The target is a PilZ domain-containing protein from Nitrospirota.

Target sequence: MNRHASTVRGSERSDEVTENERRGRRVDLSCRVFFFGKDDFEGEAVLVDVSTGGCQISTSETIAVGALLKLSIFLPDHKWPMRVDEVIVRWAQDGRYGIEFTSIRLAQRERLRALVMKGKG

Starting minibinder sequence: SDQEILKTLMARLMALDALLHELGKMGPRAAEATRIARKAFKATLRLIMEGLNYVEKKRARENGGAPEQQQ

Predicted complex (target, then binder):
């Protein structure tokens, strides 16, 4: 049973490159973020960091500061994505976006709390 | 069961992500296929998110304790 501890972008190791190309079992959604906004505005990003109150993401998509979004965040701690019902984009700089969680259910907050404490708090 | 359906959807999502990766390598000639695949990916993810939400609400109701709520 392989567990992804911190490698989120699927860094390639030379020895495993051969095995990946032979089987094609490289699908890994860990630390991928998908956002959903008004008027079918949707896109994807990579998670830079996360806390109990928000996250920073990196994407080539253009997102307006102040945008209200839903997020689906794939975290290495569970096989299922974390749903955040409402977030607001607080800042944008160089393809990075600061996100505040404005509506998050208790179960997802507890997942975040456990993840943050394990990774350093 | 709810879990089997969610696992099936998750497997499909992963396959669609892999397909989108391969289509991306083909550049503009795969633009229509990429558009269609991206729509399927988003729809599948929405189903997963709604299914997870449903299971979460169902479990909270079946616990019989205090409703799951914020402070």
């Amino acid at each position: 049973m392989n567990r992804h501890a911190s490698t989120v972008r699927g860094s390639e190791r030379s020895d495993e490159v051969t095995e990946n190309e032979r089987r094609g079992r490289r699908v890994d959604l860990s630390c991928r973020v998908f956002f959903f906004g008004k008027d079918d505005f949707e896109g994807e990003a990579v998670l830079v960091d996360v806390s109990t109150g928000g996250c920073q993401i990196s994407t080539s998509e253009t997102i307006a500061v102040g945008a209200l979004l839903k997020l689906s965040i794939f975290l290495p701690d569970h096989k299922w994505p974390m749903r955040v019902d409402e977030v607001i984009v607080r800042w944008a700089q160089d393809g990075r976006y600061g996100i505040e969680f404005t509506s998050i259910r208790l179960a997802q907050r507890e997942r975040l709390r456990a993840l943050v404490m394990k990774g350093k708090g | 069961s709810d879990q089997e359906i969610l696992k099936t959807l998750m497997a499909r999502l992963m396959a669609l992500d892999a397909l989108l990766h391969e289509l991306g390598k083909m550049g503009p000639r795969a633009a229509e296929a990429t558009r269609i695949a991206r729509k399927a990916f988003k729809a599948t993810l929405r189903l997963i998110m709604e299914g997870l939400n449903y299971v979460e609400k169902k479990r909270a109701r079946e616990n019989g304790g205090a409703p799951e709520q914020q402070q």

Every verdict on binding here comes from assessing predicted structures, so both the structures and the outcomes are computed rather than measured.

## Round 1: Leu52 to Phe

In the starting design, Leu52 on the binder's second helix rests against target Pro81. Does changing Leu52 to Phe make the binder stickier?

No, it is predicted to be less sticky, and the start remains the working design. The variant cannot be placed reliably on the target, perhaps because the rigid ring is too bulky here.

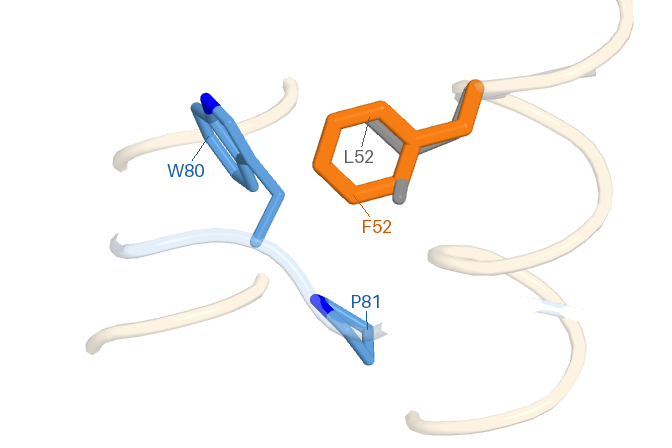
Binder Leu52 to Phe, overlaid on the earlier pose, with the old side chain in gray, the new one in orange, and target Trp80 and Pro81 in blue. Dashes in these pictures mark polar contacts in a single prediction; some don't hold up in repeat predictions, and the text doesn't count them.

## Round 2: Lys7 to Glu

Lys7, on the binder's first helix, touches target Trp80 and lies near the positive target Lys79. With Lys7 to Glu, is binding tightened or loosened?

Greatly tightened, by the look of the prediction, so Glu7 enters the working design. It keeps the Trp80 contact and forms a salt bridge with Lys79, while binder Ile48 and Leu52 gain contacts with target Trp80 and Arg83, respectively. Trading repulsion for attraction plausibly helps this version of the binder settle into place.

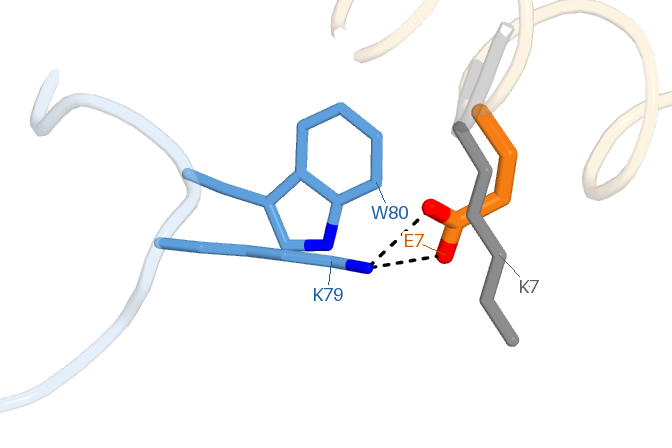
Binder Lys7 to Glu, with target Lys79 and Trp80.

## Round 3: Gln69 to Met

Gln69, in the binder's tail, has no lasting contact with the target. Does Gln69 to Met make the association less stable?

Yes, the modelled association becomes far less stable, and Gln69 stays. No dependable binding arrangement emerges, and the contacts do not explain why.

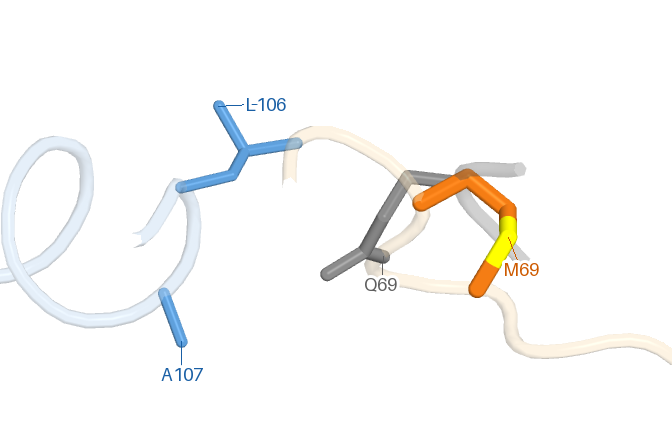
Binder Gln69 to Met, overlaid on the earlier pose, with target Leu106 and Ala107.

## Round 4: Glu56 to Lys

Glu56, on the binder's second helix, forms salt bridges with target Arg83 and Arg105. What is your best estimate: does Glu56 to Lys strengthen, weaken or preserve binding?

It weakens binding sharply, by the computed estimate, so Glu56 is kept. The variant's position on the target is uncertain. Lysine presumably turns attraction to both arginines into repulsion.

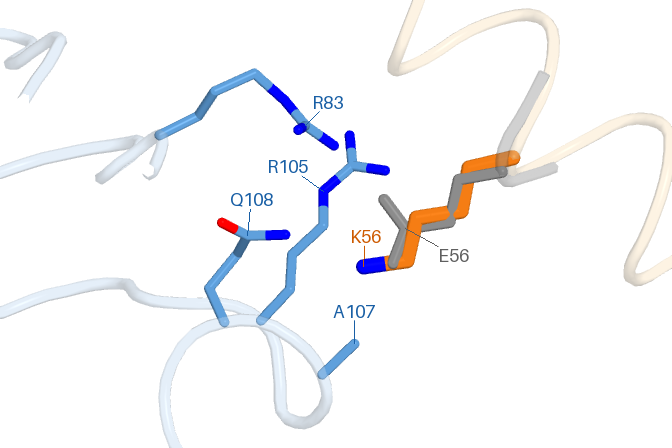
Binder Glu56 to Lys, overlaid on the earlier pose, with target Arg83, Arg105, Ala107 and Gln108.

## Round 5: Arg46 to Met

Arg46, on the binder's second helix, lies against target Phe36. Is Arg46 to Met positive, negative or null for affinity?

Strongly negative, the prediction says, and the working design is unchanged. No convincing complex forms in the model. Methionine ought to suit an aromatic neighbor, so arginine may offer more than packing: in the starting design it pairs with target Glu42.

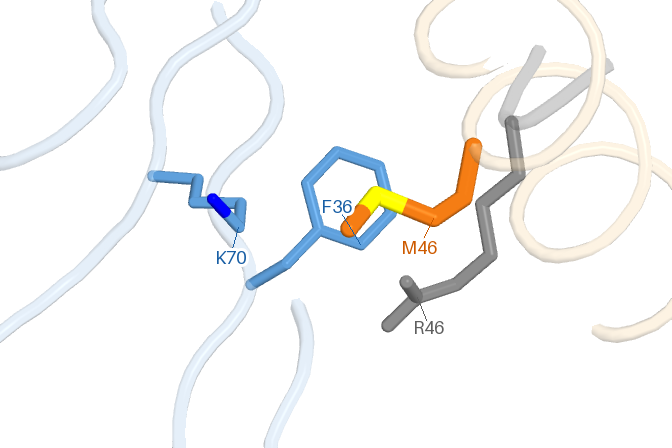
Binder Arg46 to Met, with target Phe36 and Lys70.

## Round 6: Arg46 to Ala

Changing binder Arg46 to Ala cuts the side chain touching target Phe36 down to a methyl group. What do you predict for target engagement?

Much weaker engagement is expected, so Arg46 stays. The binder again lacks a reliable placement. Alanine probably has neither the reach nor the charge this spot calls for.

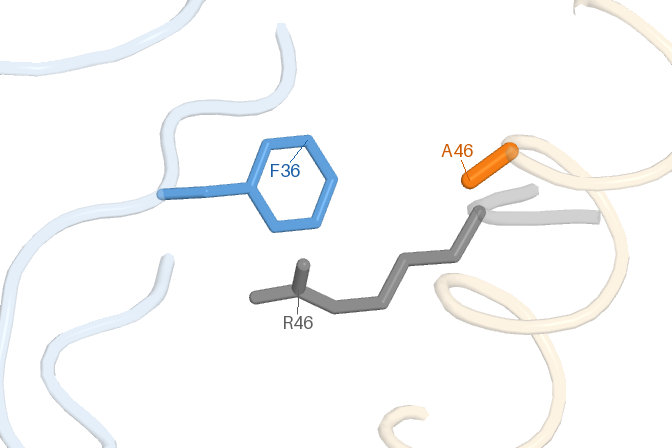
Binder Arg46 to Ala, with target Phe36.

## Round 7: Lys57 to Asp

Lys57, on the binder's second helix, holds its positive charge close to target Arg105. Does Lys57 to Asp make the binder stickier?

Yes, it is predicted to be stickier, and Asp57 is carried forward. It forms a salt bridge with Arg105, which also gains a hydrogen bond from binder Asn53. The likely benefit is that an acid now complements this basic patch of the target.

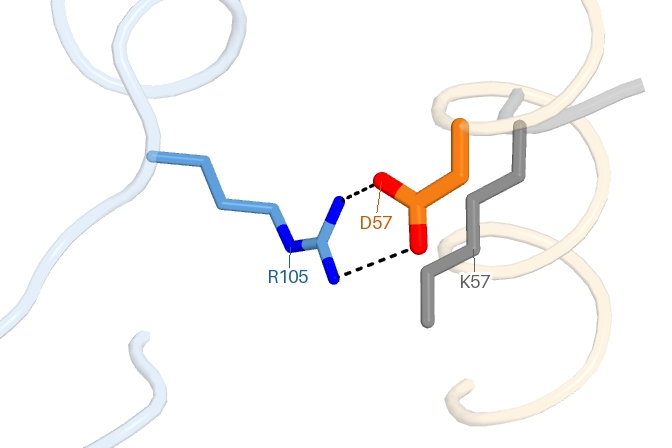
Binder Lys57 to Asp, with target Arg105.

## Round 8: Lys42 to Phe

Lys42, on the binder's second helix, leans on the target's Glu42. With Lys42 to Phe, is binding tightened or loosened?

Tightened, going by the model, and Phe42 joins the working design. The ring contacts target Phe34, Phe36, Glu42 and Gly43. Binder Arg38 gains a hydrogen bond to the target's Glu42 backbone and a salt bridge with target Glu61, and binder Glu56 hydrogen-bonds to target Gln108. Phenylalanine probably covers the aromatic face of the target's strands better than lysine does.

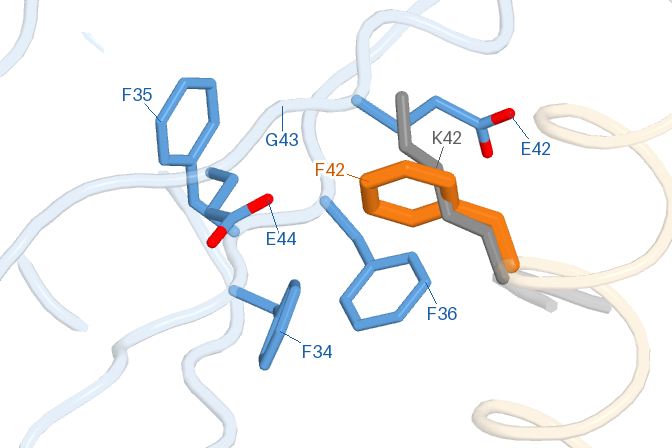
Binder Lys42 to Phe, with target Phe34, Phe35, Phe36, Glu42, Gly43 and Glu44.

## Round 9: Arg46 to Ile

Binder Arg46 now both touches target Phe36 and forms a salt bridge with target Glu42. Does Arg46 to Ile make the association less stable?

Yes, predicted stability falls steeply, and the replacement is dropped. Isoleucine reaches target Phe36 and Lys70 but cannot pair with Glu42. The first helix trades contacts too, losing binder Glu7's bridge to target Lys79, among others. Since Met, Ala and Ile all fare badly, arginine's combination of length and charge seems important.

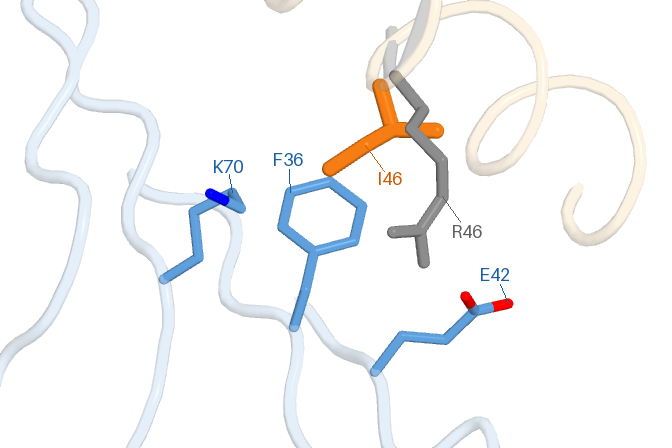
Binder Arg46 to Ile, with target Phe36, Glu42 and Lys70.

## Round 10: Leu52 to Glu

In the working design, binder Leu52 nestles against target Trp80, Pro81 and Arg83. Would you estimate that Leu52 to Glu strengthens, weakens or preserves binding?

It roughly preserves binding, by this prediction, and Leu52 stays. Glutamate loses Pro81 but still touches Trp80 and Arg83, forming a salt bridge with the latter. The new charge pair may offset lost packing, and a flexible side chain may fit where the earlier phenylalanine does not.

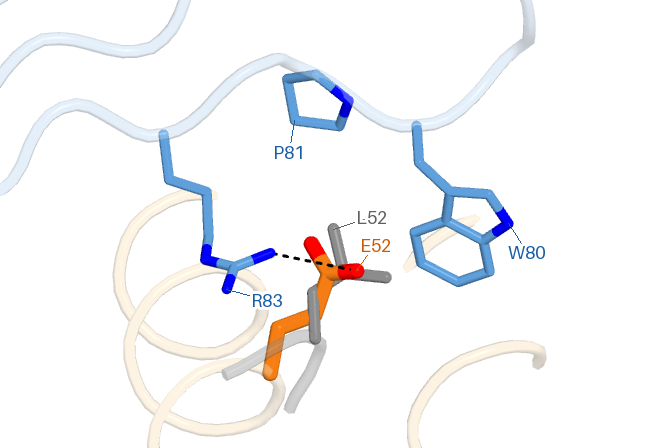
Binder Leu52 to Glu, with target Trp80, Pro81 and Arg83.

## Round 11: Glu7 to Ala

Binder Glu7 pairs with target Lys79 and rests on target Trp80. Would you rate Glu7 to Ala as positive, negative or null for affinity?

Most likely null, as computed, and the working design keeps Glu7. Alanine loses the salt bridge and only grazes Trp80, which also loses its contact with binder Ile48. Despite the large gain in round 2, the bridge seems dispensable now, possibly because binder Phe42 and Asp57 secure the interface elsewhere.

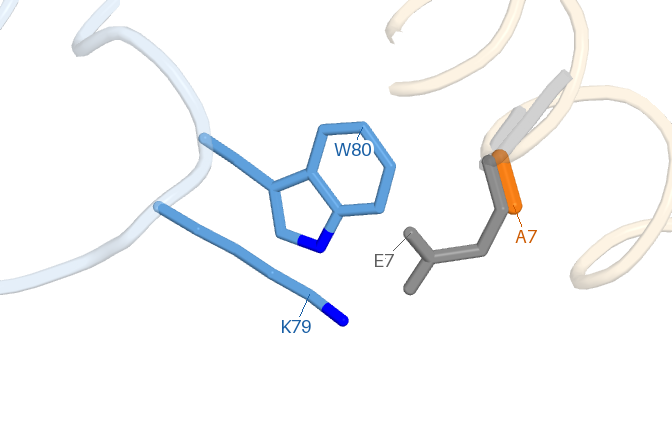
Binder Glu7 to Ala, with target Lys79 and Trp80.

## Round 12: Leu13 to Glu

Leu13, on the binder's first helix, touches Leu29 in a target loop. What consequence would Leu13 to Glu have for target engagement?

Little or no change is predicted, and Leu13 is retained. Glutamate finds no regular partner on the target, and binder Asp17 also stops touching Leu29. Packing on that leucine apparently contributes little.

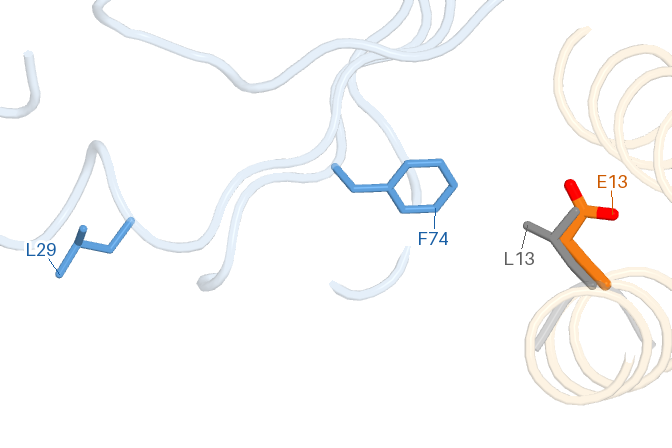
Binder Leu13 to Glu, with target Leu29 and Phe74.

## Round 13: Ile48 to Val

Ile48, on the binder's second helix, contacts target Trp80. Does Ile48 to Val, which removes one carbon, make the binder stickier?

No, the modelled binder is far less sticky, so Ile48 stays. Valine makes no sustained target contact, the binder shifts, and its Leu6 and Met10 come away from Trp80. Ile48 loses its own Trp80 contact harmlessly in round 11, so the extra carbon may matter more for bracing the binder's helices.

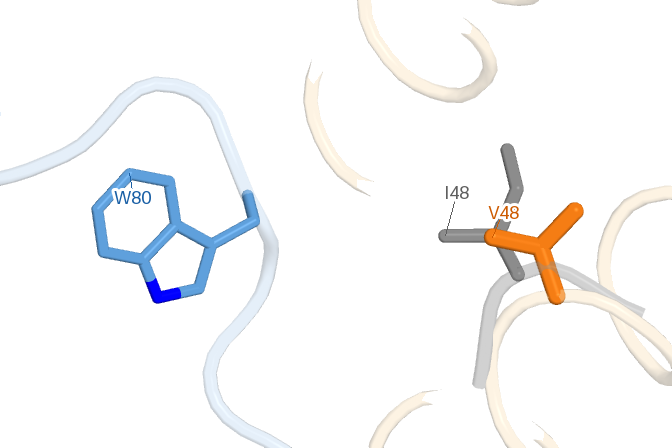
Binder Ile48 to Val, with target Trp80.

## Round 14: Glu7 to Lys

Binder Glu7 still bridges to target Lys79 and touches target Trp80. With Glu7 to Lys, which restores the starting residue, is binding tightened or loosened?

Seemingly neither, in the prediction, and Glu7 remains. Lysine touches Trp80 and again sits near the like charge of Lys79. Binder Ile48 leaves Trp80, while binder His21 gains a hydrogen bond to target Arg26. Together with the alanine result, this suggests that charge here matters much less once binder Phe42 and Asp57 are present.

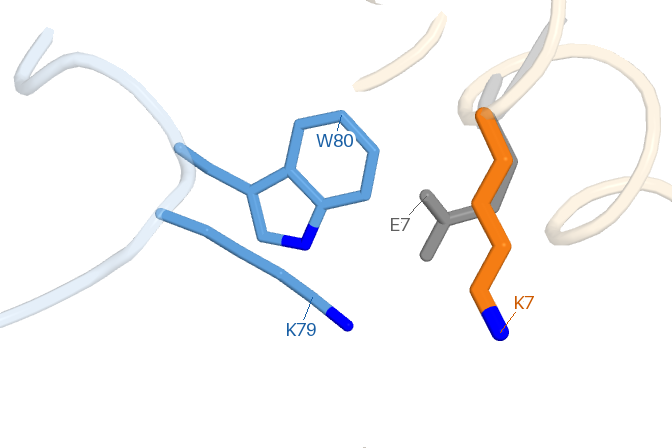
Binder Glu7 to Lys, with target Lys79 and Trp80.

## Round 15: Leu45 to Ile

Leu45, on the binder's second helix, sits among target Phe34, Phe36, Ser72 and Phe74. Does Leu45 to Ile make the association less stable?

No, computed stability is about the same, and Leu45 is kept. Isoleucine holds on to Phe34 and Phe36 but gives up Ser72 and Phe74. Hydrophobic cover for the first two rings may be enough.

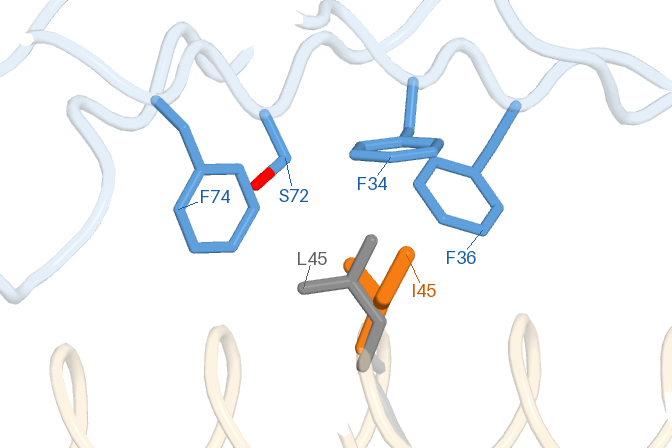
Binder Leu45 to Ile, with target Phe34, Phe36, Ser72 and Phe74.

## Round 16: Ala18 to Gln

Ala18, on the binder's first helix, lies against target Arg26. At your best guess, does Ala18 to Gln strengthen, weaken or preserve binding?

It is expected to preserve binding, and the working design retains Ala18. Glutamine merely brushes target Arg25, Arg26 and Val27. This edge of the interface seems to have room for the longer polar side chain without rewarding it.

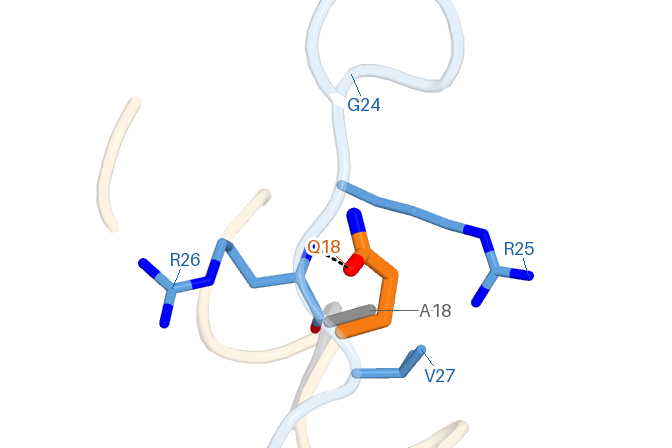
Binder Ala18 to Gln, with target Gly24, Arg25, Arg26 and Val27.

## Round 17: Phe41 to Met

Phe41, on the binder's second helix, meets the ring of target Phe34. Is Phe41 to Met positive, negative or null for affinity?

Strongly negative, according to the model, so Phe41 stays. Methionine has no consistent hold on the target. Binder Met14 picks up target Phe34 and Phe74, while binder Leu6 and Met10 lose target Trp80 and binder Glu7 loses its salt bridge. The contact between rings probably helps seat the binder in a way that flexible methionine cannot.

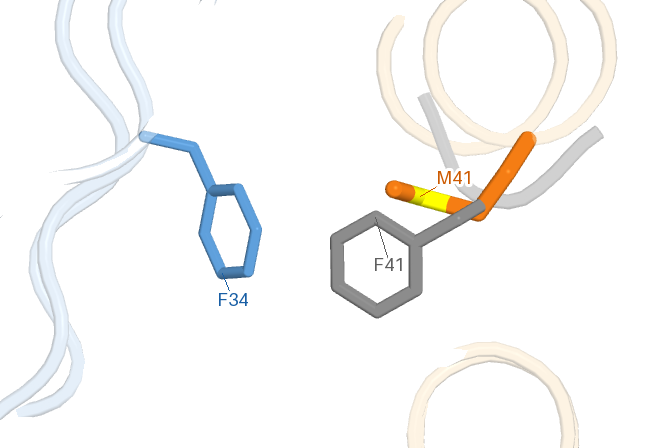
Binder Phe41 to Met, with target Phe34.

## What this target wants from a binder

The best design of the series carries Lys7 to Glu, Lys42 to Phe and Lys57 to Asp. It is predicted to bind far better than the start, and its interface is modelled with confidence.

Final sequence: SDQEILETLMARLMALDALLHELGKMGPRAAEATRIARKAFFATLRLIMEGLNYVEDKRARENGGAPEQQQ

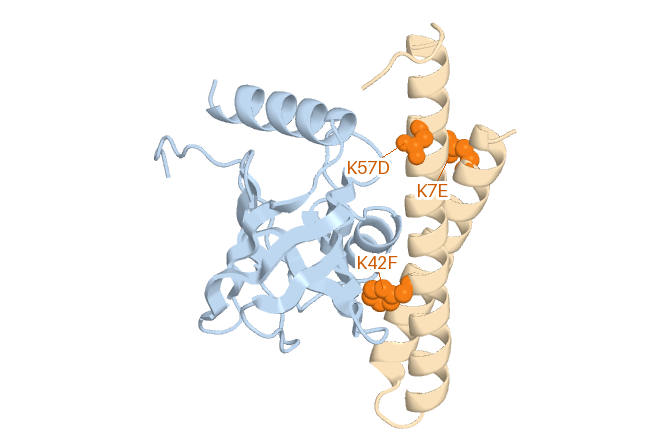
The whole final complex, with the target in pale blue, the binder in pale orange, and the side chains that differ from the start as orange spheres.

The predictions favor an interface carried mainly by the binder's second helix. Against target Phe34 and Phe36, they favor aromatic rings at binder positions 41 and 42, Leu or Ile at 45, and an arginine at 46 that can also reach target Glu42. Beside target Trp80, they prefer Ile at binder position 48 and accept Leu or Glu at 52. Facing target Arg83 and Arg105, they favor acids at binder positions 56 and 57.

The first helix appears more forgiving. Binder Glu7 helps greatly in the starting context but can be exchanged later, and positions 13 and 18 tolerate the polar replacements tried.

The predictions argue against lysine at binder positions 42, 56 and 57, phenylalanine at 52, and Met, Ala or Ile at 46. They also disfavor some mild-looking replacements: Phe41 to Met, Ile48 to Val and, for no evident reason, Gln69 to Met.